Engineer: The target is the ligand-binding domain protein of a bacterial AsnC/Lrp transcription regulator, with this sequence: MVQAYVLIRILPGKLSEALTQIQRTPGVKMAHAVTGPTDIIAYVETESMDTLGRMIVSRFQETPGVTRTTTCVVTPVSSA

The starting design is a 75-residue minibinder: SKYERLLKKALKIVPEVAEKVLKKLDGKVSPKKFKRFVGNLIDDAIYFAKYGSESQVPIFRQMLEGDGKAFVEAN

Predicted structure:
Amino acid sequence: MVQAYVLIRILPGKLSEALTQIQRTPGVKMAHAVTGPTDIIAYVETESMDTLGRMIVSRFQETPGVTRTTTCVVTPVSSA
Amino acid sequence: SKYERLLKKALKIVPEVAEKVLKKLDGKVSPKKFKRFVGNLIDDAIYFAKYGSESQVPIFRQMLEGDGKAFVEAN
């Protein structure tokens, strides 16, 4: 299973519509409008990197109002 | 610097993915859609170079390769 956080920038005036569509996308576990340099942060879970790519390229990037996406894949961290 | 080293590695992967996409589509792709797709790959690479690490390069490559496959499937 692949886990990722996707940082999403949205055109002014399109935030509500885009957020709704992103929240409805299969594999999206949480999505929130946030303060800061990006407009939406989504947490997603997919079966594979290929499935993640389809979500990003064919769903998120094709959502009206979405201008840019940045994907941050969850990786293991050694604990002290 | 670590940023410059990671940026070199990350930005090398972008044209590798982009060239593979063009080859698989036999160059038949909307220039506008392709430019936007590559732009998002570059944004991922810059973000990775700023905040990522050398040990994460293989996972980052797998992510971009997945994006390339998805773009081919959609076009």

How does it sit on the target?

Analyst: The structures and every effect on binding here are computed predictions, not measurements. The binder's helix 2 lies along the target strand that includes Thr67 to Val73, with binder Asn40 and Asp44 hydrogen bonding to its backbone. Helix 3 covers the target's Met49, Val57 and Val73, and forms salt bridges with its Asp50 and Arg54.

Engineer: What happens with Gly66Ser and Glu73Ala, both in helix 3?

Analyst: Predicted affinity is far lower, and the design has no reliable pose. Gly66 lightly brushes the target's Met49, Asp50 and Gly53, while Glu73 pairs with target Arg54. Serine may fit poorly there, and alanine cannot make the salt bridge, but their effects can't be separated. The start remains the best design so far.

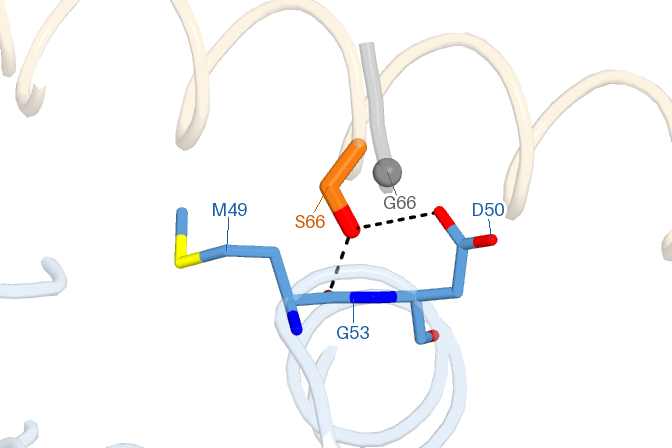
Gly66Ser near target Met49, Asp50 and Gly53, with the old side chain gray, the new one orange and target residues blue. These views use one predicted model apiece and draw its polar contacts as dashes; some don't hold up in repeat predictions, and the text doesn't count them.

Engineer: And Asn40His with Ala70Asp?

Analyst: The modelled interaction gets much weaker, leaving the binder's placement uncertain. Asn40 rests against target Gln61 and Arg68 and bonds to the backbone of target Thr69, a geometry that histidine may not match. Ala70, in helix 3, sits against the target's Gly53, Arg54 and Val57, where aspartate could partly bury a charge. Either might be responsible, and neither is kept.

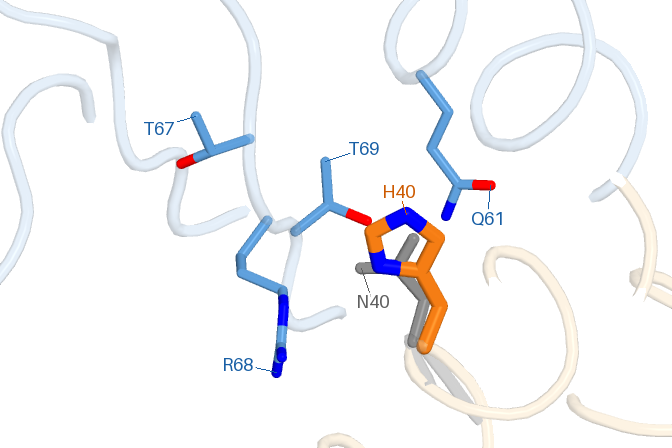
Asn40His laid onto the earlier pose, with target Gln61, Thr67, Arg68 and Thr69.

Engineer: How does Tyr47Phe fare in helix 2?

Analyst: Predicted affinity is essentially unchanged. Both rings lie against the target's Leu7, Thr70 and Cys72, which suggests that the ring does the work and the hydroxyl adds little. Tyr47 stays.

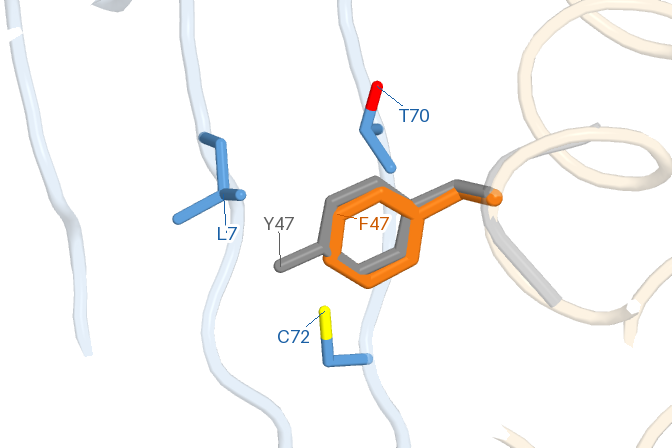
Tyr47Phe with target Leu7, Thr70 and Cys72.

Engineer: What about Glu73Phe alone?

Analyst: It gives a much lower predicted affinity, with no dependable pose. Phenylalanine cannot replace glutamate's salt bridge to target Arg54. The earlier design with alanine here also lacks that charge, so the pairing probably matters. Glu73 is retained.

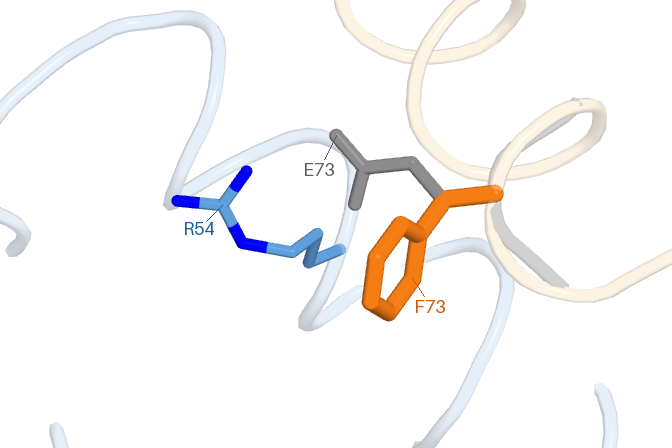
Glu73Phe overlaid on the earlier pose, beside target Arg54.

Engineer: What do Gly39Arg and Gly66Ala do together?

Analyst: Predicted affinity is higher. Ala66 packs against target Met49, which glycine only grazes. In helix 2, Arg39 turns a faint contact with target Arg68 into packing, although this brings two positive charges close. Elsewhere, binder Ile59 reaches target Met49, and binder Arg36 trades a backbone hydrogen bond to target Val66 for a salt bridge with target Glu62. Replacing glycines may also steady the helices. Neither mutation can take sole credit, and both enter the best design so far.

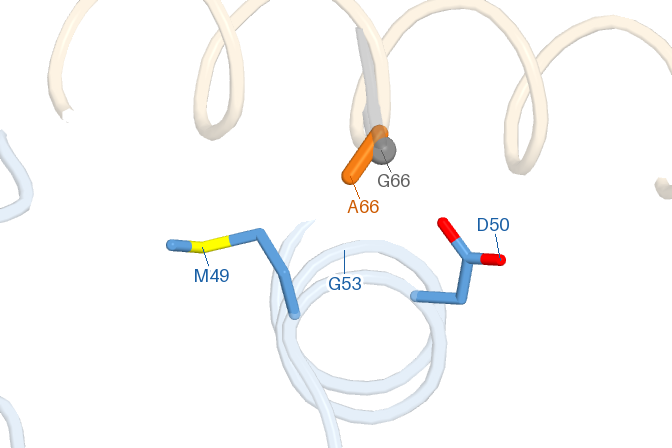
Gly66Ala with target Met49, Asp50 and Gly53.

Engineer: From there, what does Arg36Gln do?

Analyst: The modelled interaction gets weaker. Arg36, in helix 2, bonds to the backbone of target Gln61 and pairs with target Glu62, whereas glutamine just skims target Thr67. Binder Lys69 gains packing against target Asp50, but that apparently doesn't offset the loss of arginine's reach and charge. Arg36 stays.

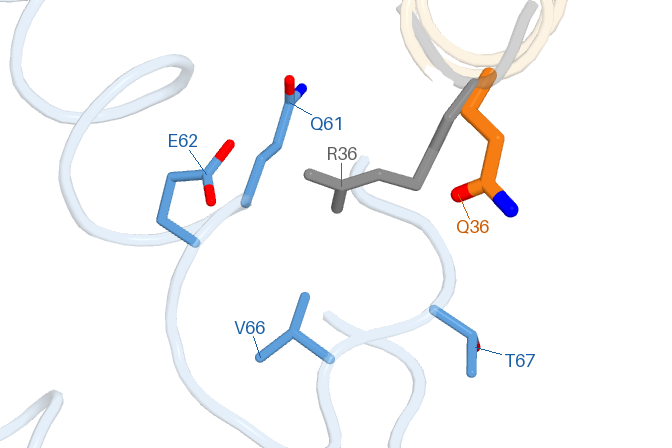
Arg36Gln with target Gln61, Glu62, Val66 and Thr67.

Engineer: And Ala66Leu?

Analyst: Predicted affinity is far lower, and no convincing pose emerges. Alanine's methyl group already meets target Met49, so leucine is probably too large for the space between the helices. Ala66 is kept.

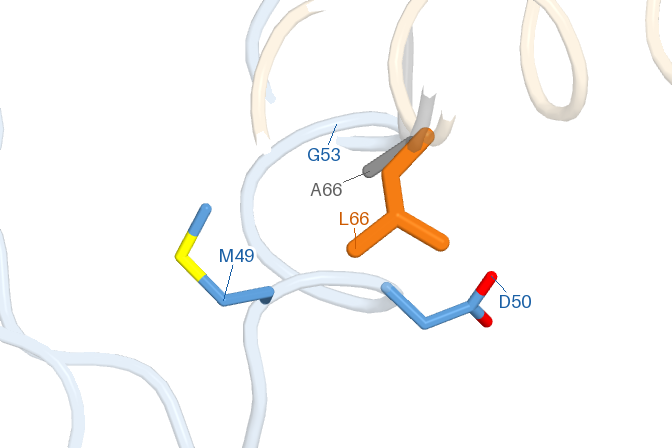
Ala66Leu with target Met49, Asp50 and Gly53.

Engineer: How about Asp43Trp with Ile59Thr?

Analyst: The modelled interaction gets stronger. In helix 2, Asp43's salt bridge to target Arg68 gives way to tryptophan packing against that arginine and hydrogen bonding to target Thr70. A broad aromatic ring often suits arginine's flat charged group, which may help here. In helix 3, Thr59 keeps isoleucine's contacts with target Val73 and Thr75 but loses Met49. Binder Asn40 adds a hydrogen bond to target Thr69, while binder Arg39 loses both its packing and its like-charge encounter with target Arg68. The individual contributions are unresolved, and the pair carries forward.

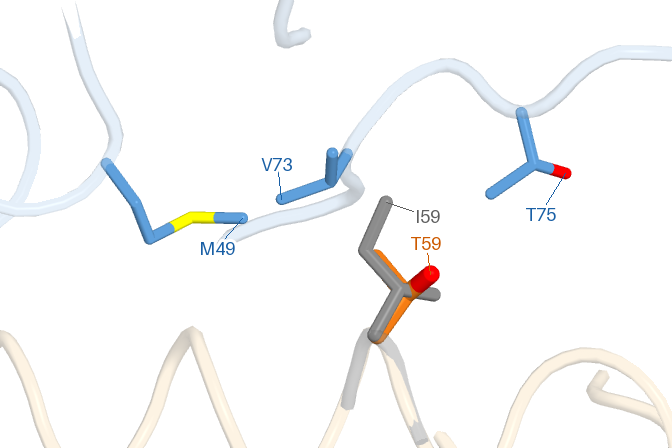
Ile59Thr with target Met49, Val73 and Thr75.

Engineer: What comes of Asn40Thr and Lys69Leu on that design?

Analyst: They leave predicted affinity much lower and the pose unresolved. Threonine branches close to the backbone and may not reproduce Asn40's hydrogen bonds to target Thr69. Leucine removes the charge that helix 3's Lys69 offers target Asp50. Either loss could matter, and both mutations are dropped.

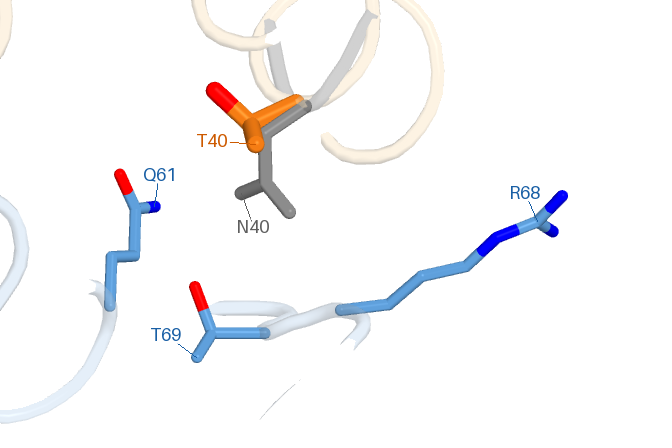
Asn40Thr placed on the earlier pose, with target Gln61, Arg68 and Thr69.

Engineer: And Asn40Ser with Gln56Arg?

Analyst: The modelled interaction is far weaker, without a trustworthy pose. Serine may be too short to bond to target Thr69 as asparagine does. Gln56, in helix 3, both touches and hydrogen bonds to target Thr75, an arrangement that a longer, charged arginine might disrupt. Neither mutation is adopted.

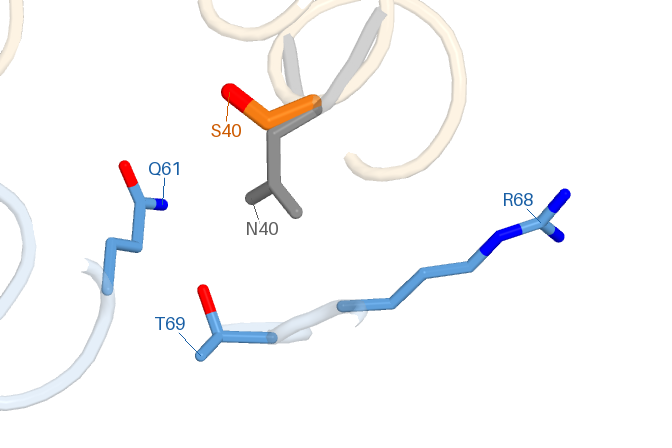
Asn40Ser laid onto the earlier pose, with target Gln61, Arg68 and Thr69.

Engineer: What about Gln56Asp and Gln62Lys?

Analyst: Predicted affinity drops steeply, and the binder can't be placed with confidence. Aspartate is shorter than Gln56 and lacks its amide donor, so it may miss target Thr75. Gln62, also in helix 3, leans on target Met49, where lysine would put a charge beside a nonpolar side chain. The best design so far is unchanged.

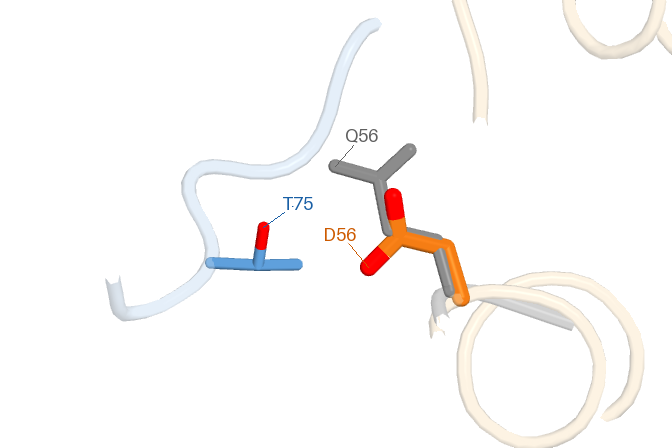
Gln56Asp overlaid on the earlier pose, beside target Thr75.

Engineer: How does Gln56Arg do when paired with Lys69Ala?

Analyst: This design has a much weaker modelled interaction and no settled pose. Alanine cannot form Lys69's salt bridge to target Asp50, and arginine may disturb the contact with target Thr75. Both are discarded. Each of these Gln56 mutations comes with another change, so the case for glutamine is only suggestive.

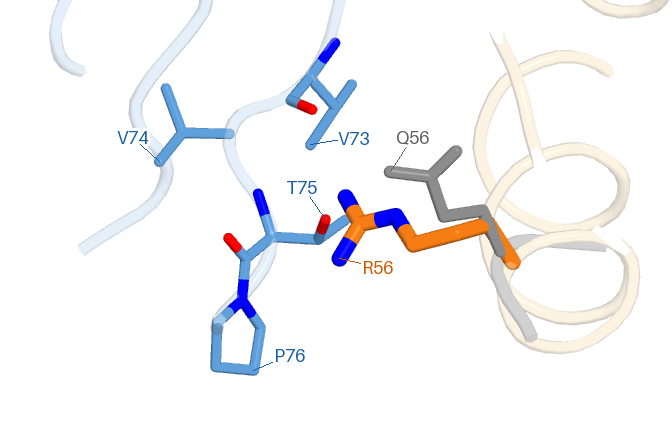
Gln56Arg placed on the earlier pose, with target Val73, Val74, Thr75 and Pro76.

Engineer: And Gln62Asn by itself?

Analyst: Predicted affinity is much lower. Glutamine packs against target Met49, but asparagine holds no consistent target contact. The binder shifts, and its Asn40 loses a hydrogen bond to target Thr69. Both side chains end in an amide, so glutamine's extra length seems to be what counts. Gln62 stays.

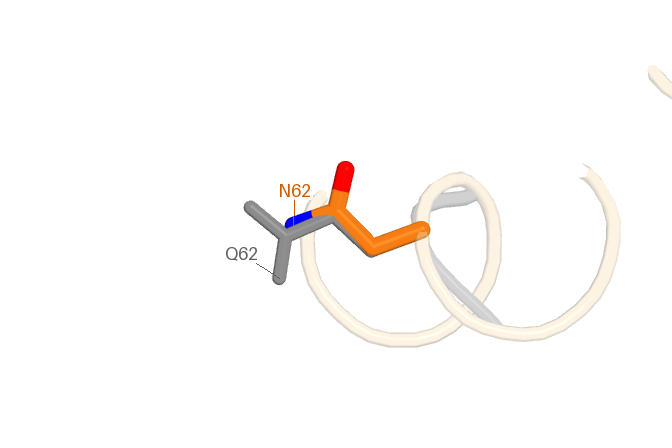
Gln62Asn, with the old binder laid onto the new pose and no target residue near enough to draw.

Engineer: What does Asp67Phe do in helix 3?

Analyst: It makes the modelled interaction stronger. Aspartate contacts only target Val57, whereas phenylalanine reaches the target's Gly53, Ile56, Val57 and Thr71. The likely benefit is that a ring fills a largely nonpolar patch in place of a charge. Although binder Asn40 loses a hydrogen bond to target Thr69, it keeps the one to that residue's backbone. This becomes the best design so far.

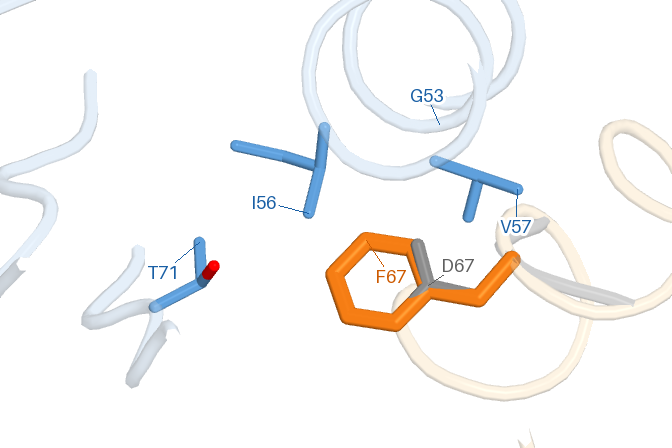
Asp67Phe with target Gly53, Ile56, Val57 and Thr71.

Engineer: And Lys69His?

Analyst: Predicted affinity stays about level. Lysine packs against target Asp50 and forms a salt bridge with it, while histidine offers it a hydrogen bond. A polar partner may therefore be enough here. With no clear gain, Lys69 remains.

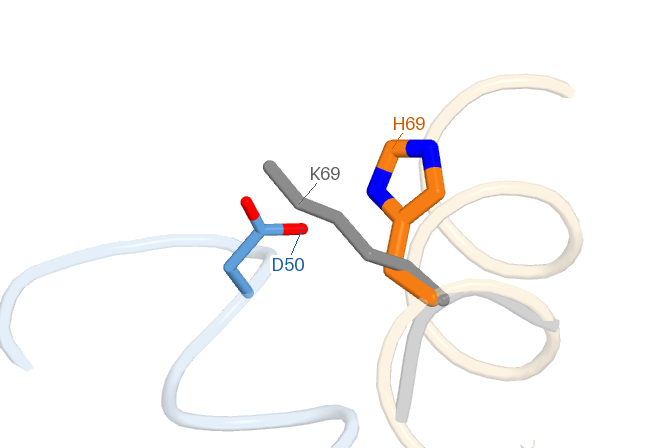
Lys69His beside target Asp50.

Engineer: What happens with Lys69Phe and Ala70Gln?

Analyst: The modelled interaction weakens sharply, and the pose becomes unreliable. Phenylalanine offers target Asp50 neither a salt bridge nor a conventional hydrogen bond. Glutamine may crowd the target's Gly53, Arg54 and Val57, where alanine fits. The two effects can't be disentangled, and neither mutation is kept.

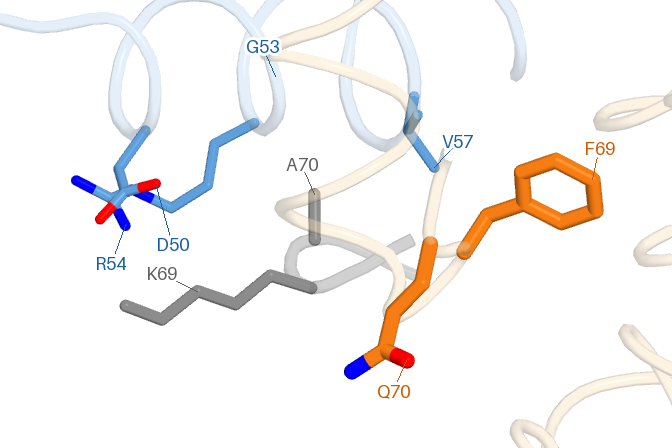
Ala70Gln and Lys69Phe laid onto the earlier pose, with target Asp50, Gly53, Arg54 and Val57.

Engineer: Which design is best overall?

Analyst: The one carrying Gly39Arg, Asp43Trp, Ile59Thr, Gly66Ala and Asp67Phe. Its predicted affinity is far higher than the starting design's, and its interface is modelled with confidence. Its sequence is: SKYERLLKKALKIVPEVAEKVLKKLDGKVSPKKFKRFVRNLIWDAIYFAKYGSESQVPTFRQMLEAFGKAFVEAN

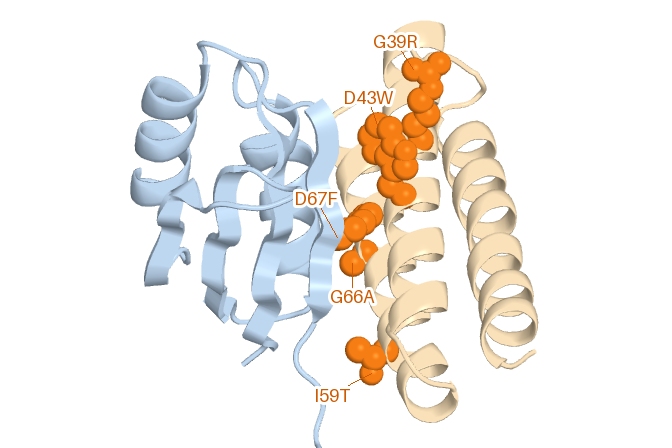
The whole final complex, with the target pale blue, the binder pale orange and side chains that differ from the start as orange spheres.

Engineer: So what does this target want from a binder?

Analyst: On helix 2, the predictions favor a long, positive side chain at 36 for target Glu62, and an aromatic ring at 47 against target Leu7, Thr70 and Cys72. Binder Asn40 and Asp44 hold the target strand's backbone, though Asn40 changes only alongside other mutations and Asp44 is untested. Trp43 against target Arg68 is favored together with Thr59, as Arg39 is together with Ala66.

On helix 3, they favor a large nonpolar ring at 67, by target Ile56 and Val57, flanked by small residues at 66 and probably 70. Binder Met63 and Phe71 add nonpolar packing but are untested. Around that patch, the preferred design has Gln62 reaching target Met49, Gln56 meeting target Thr75, lysine or histidine at 69 for target Asp50, and a negative charge at 73 for target Arg54.

Single mutations in these predictions argue against bulk at 66, a shorter side chain at 62, and losing the charge at 36 or 73. Paired mutations suggest, less firmly, avoiding replacements for Asn40 or Gln56, nonpolar residues at 69, and larger polar ones at 70.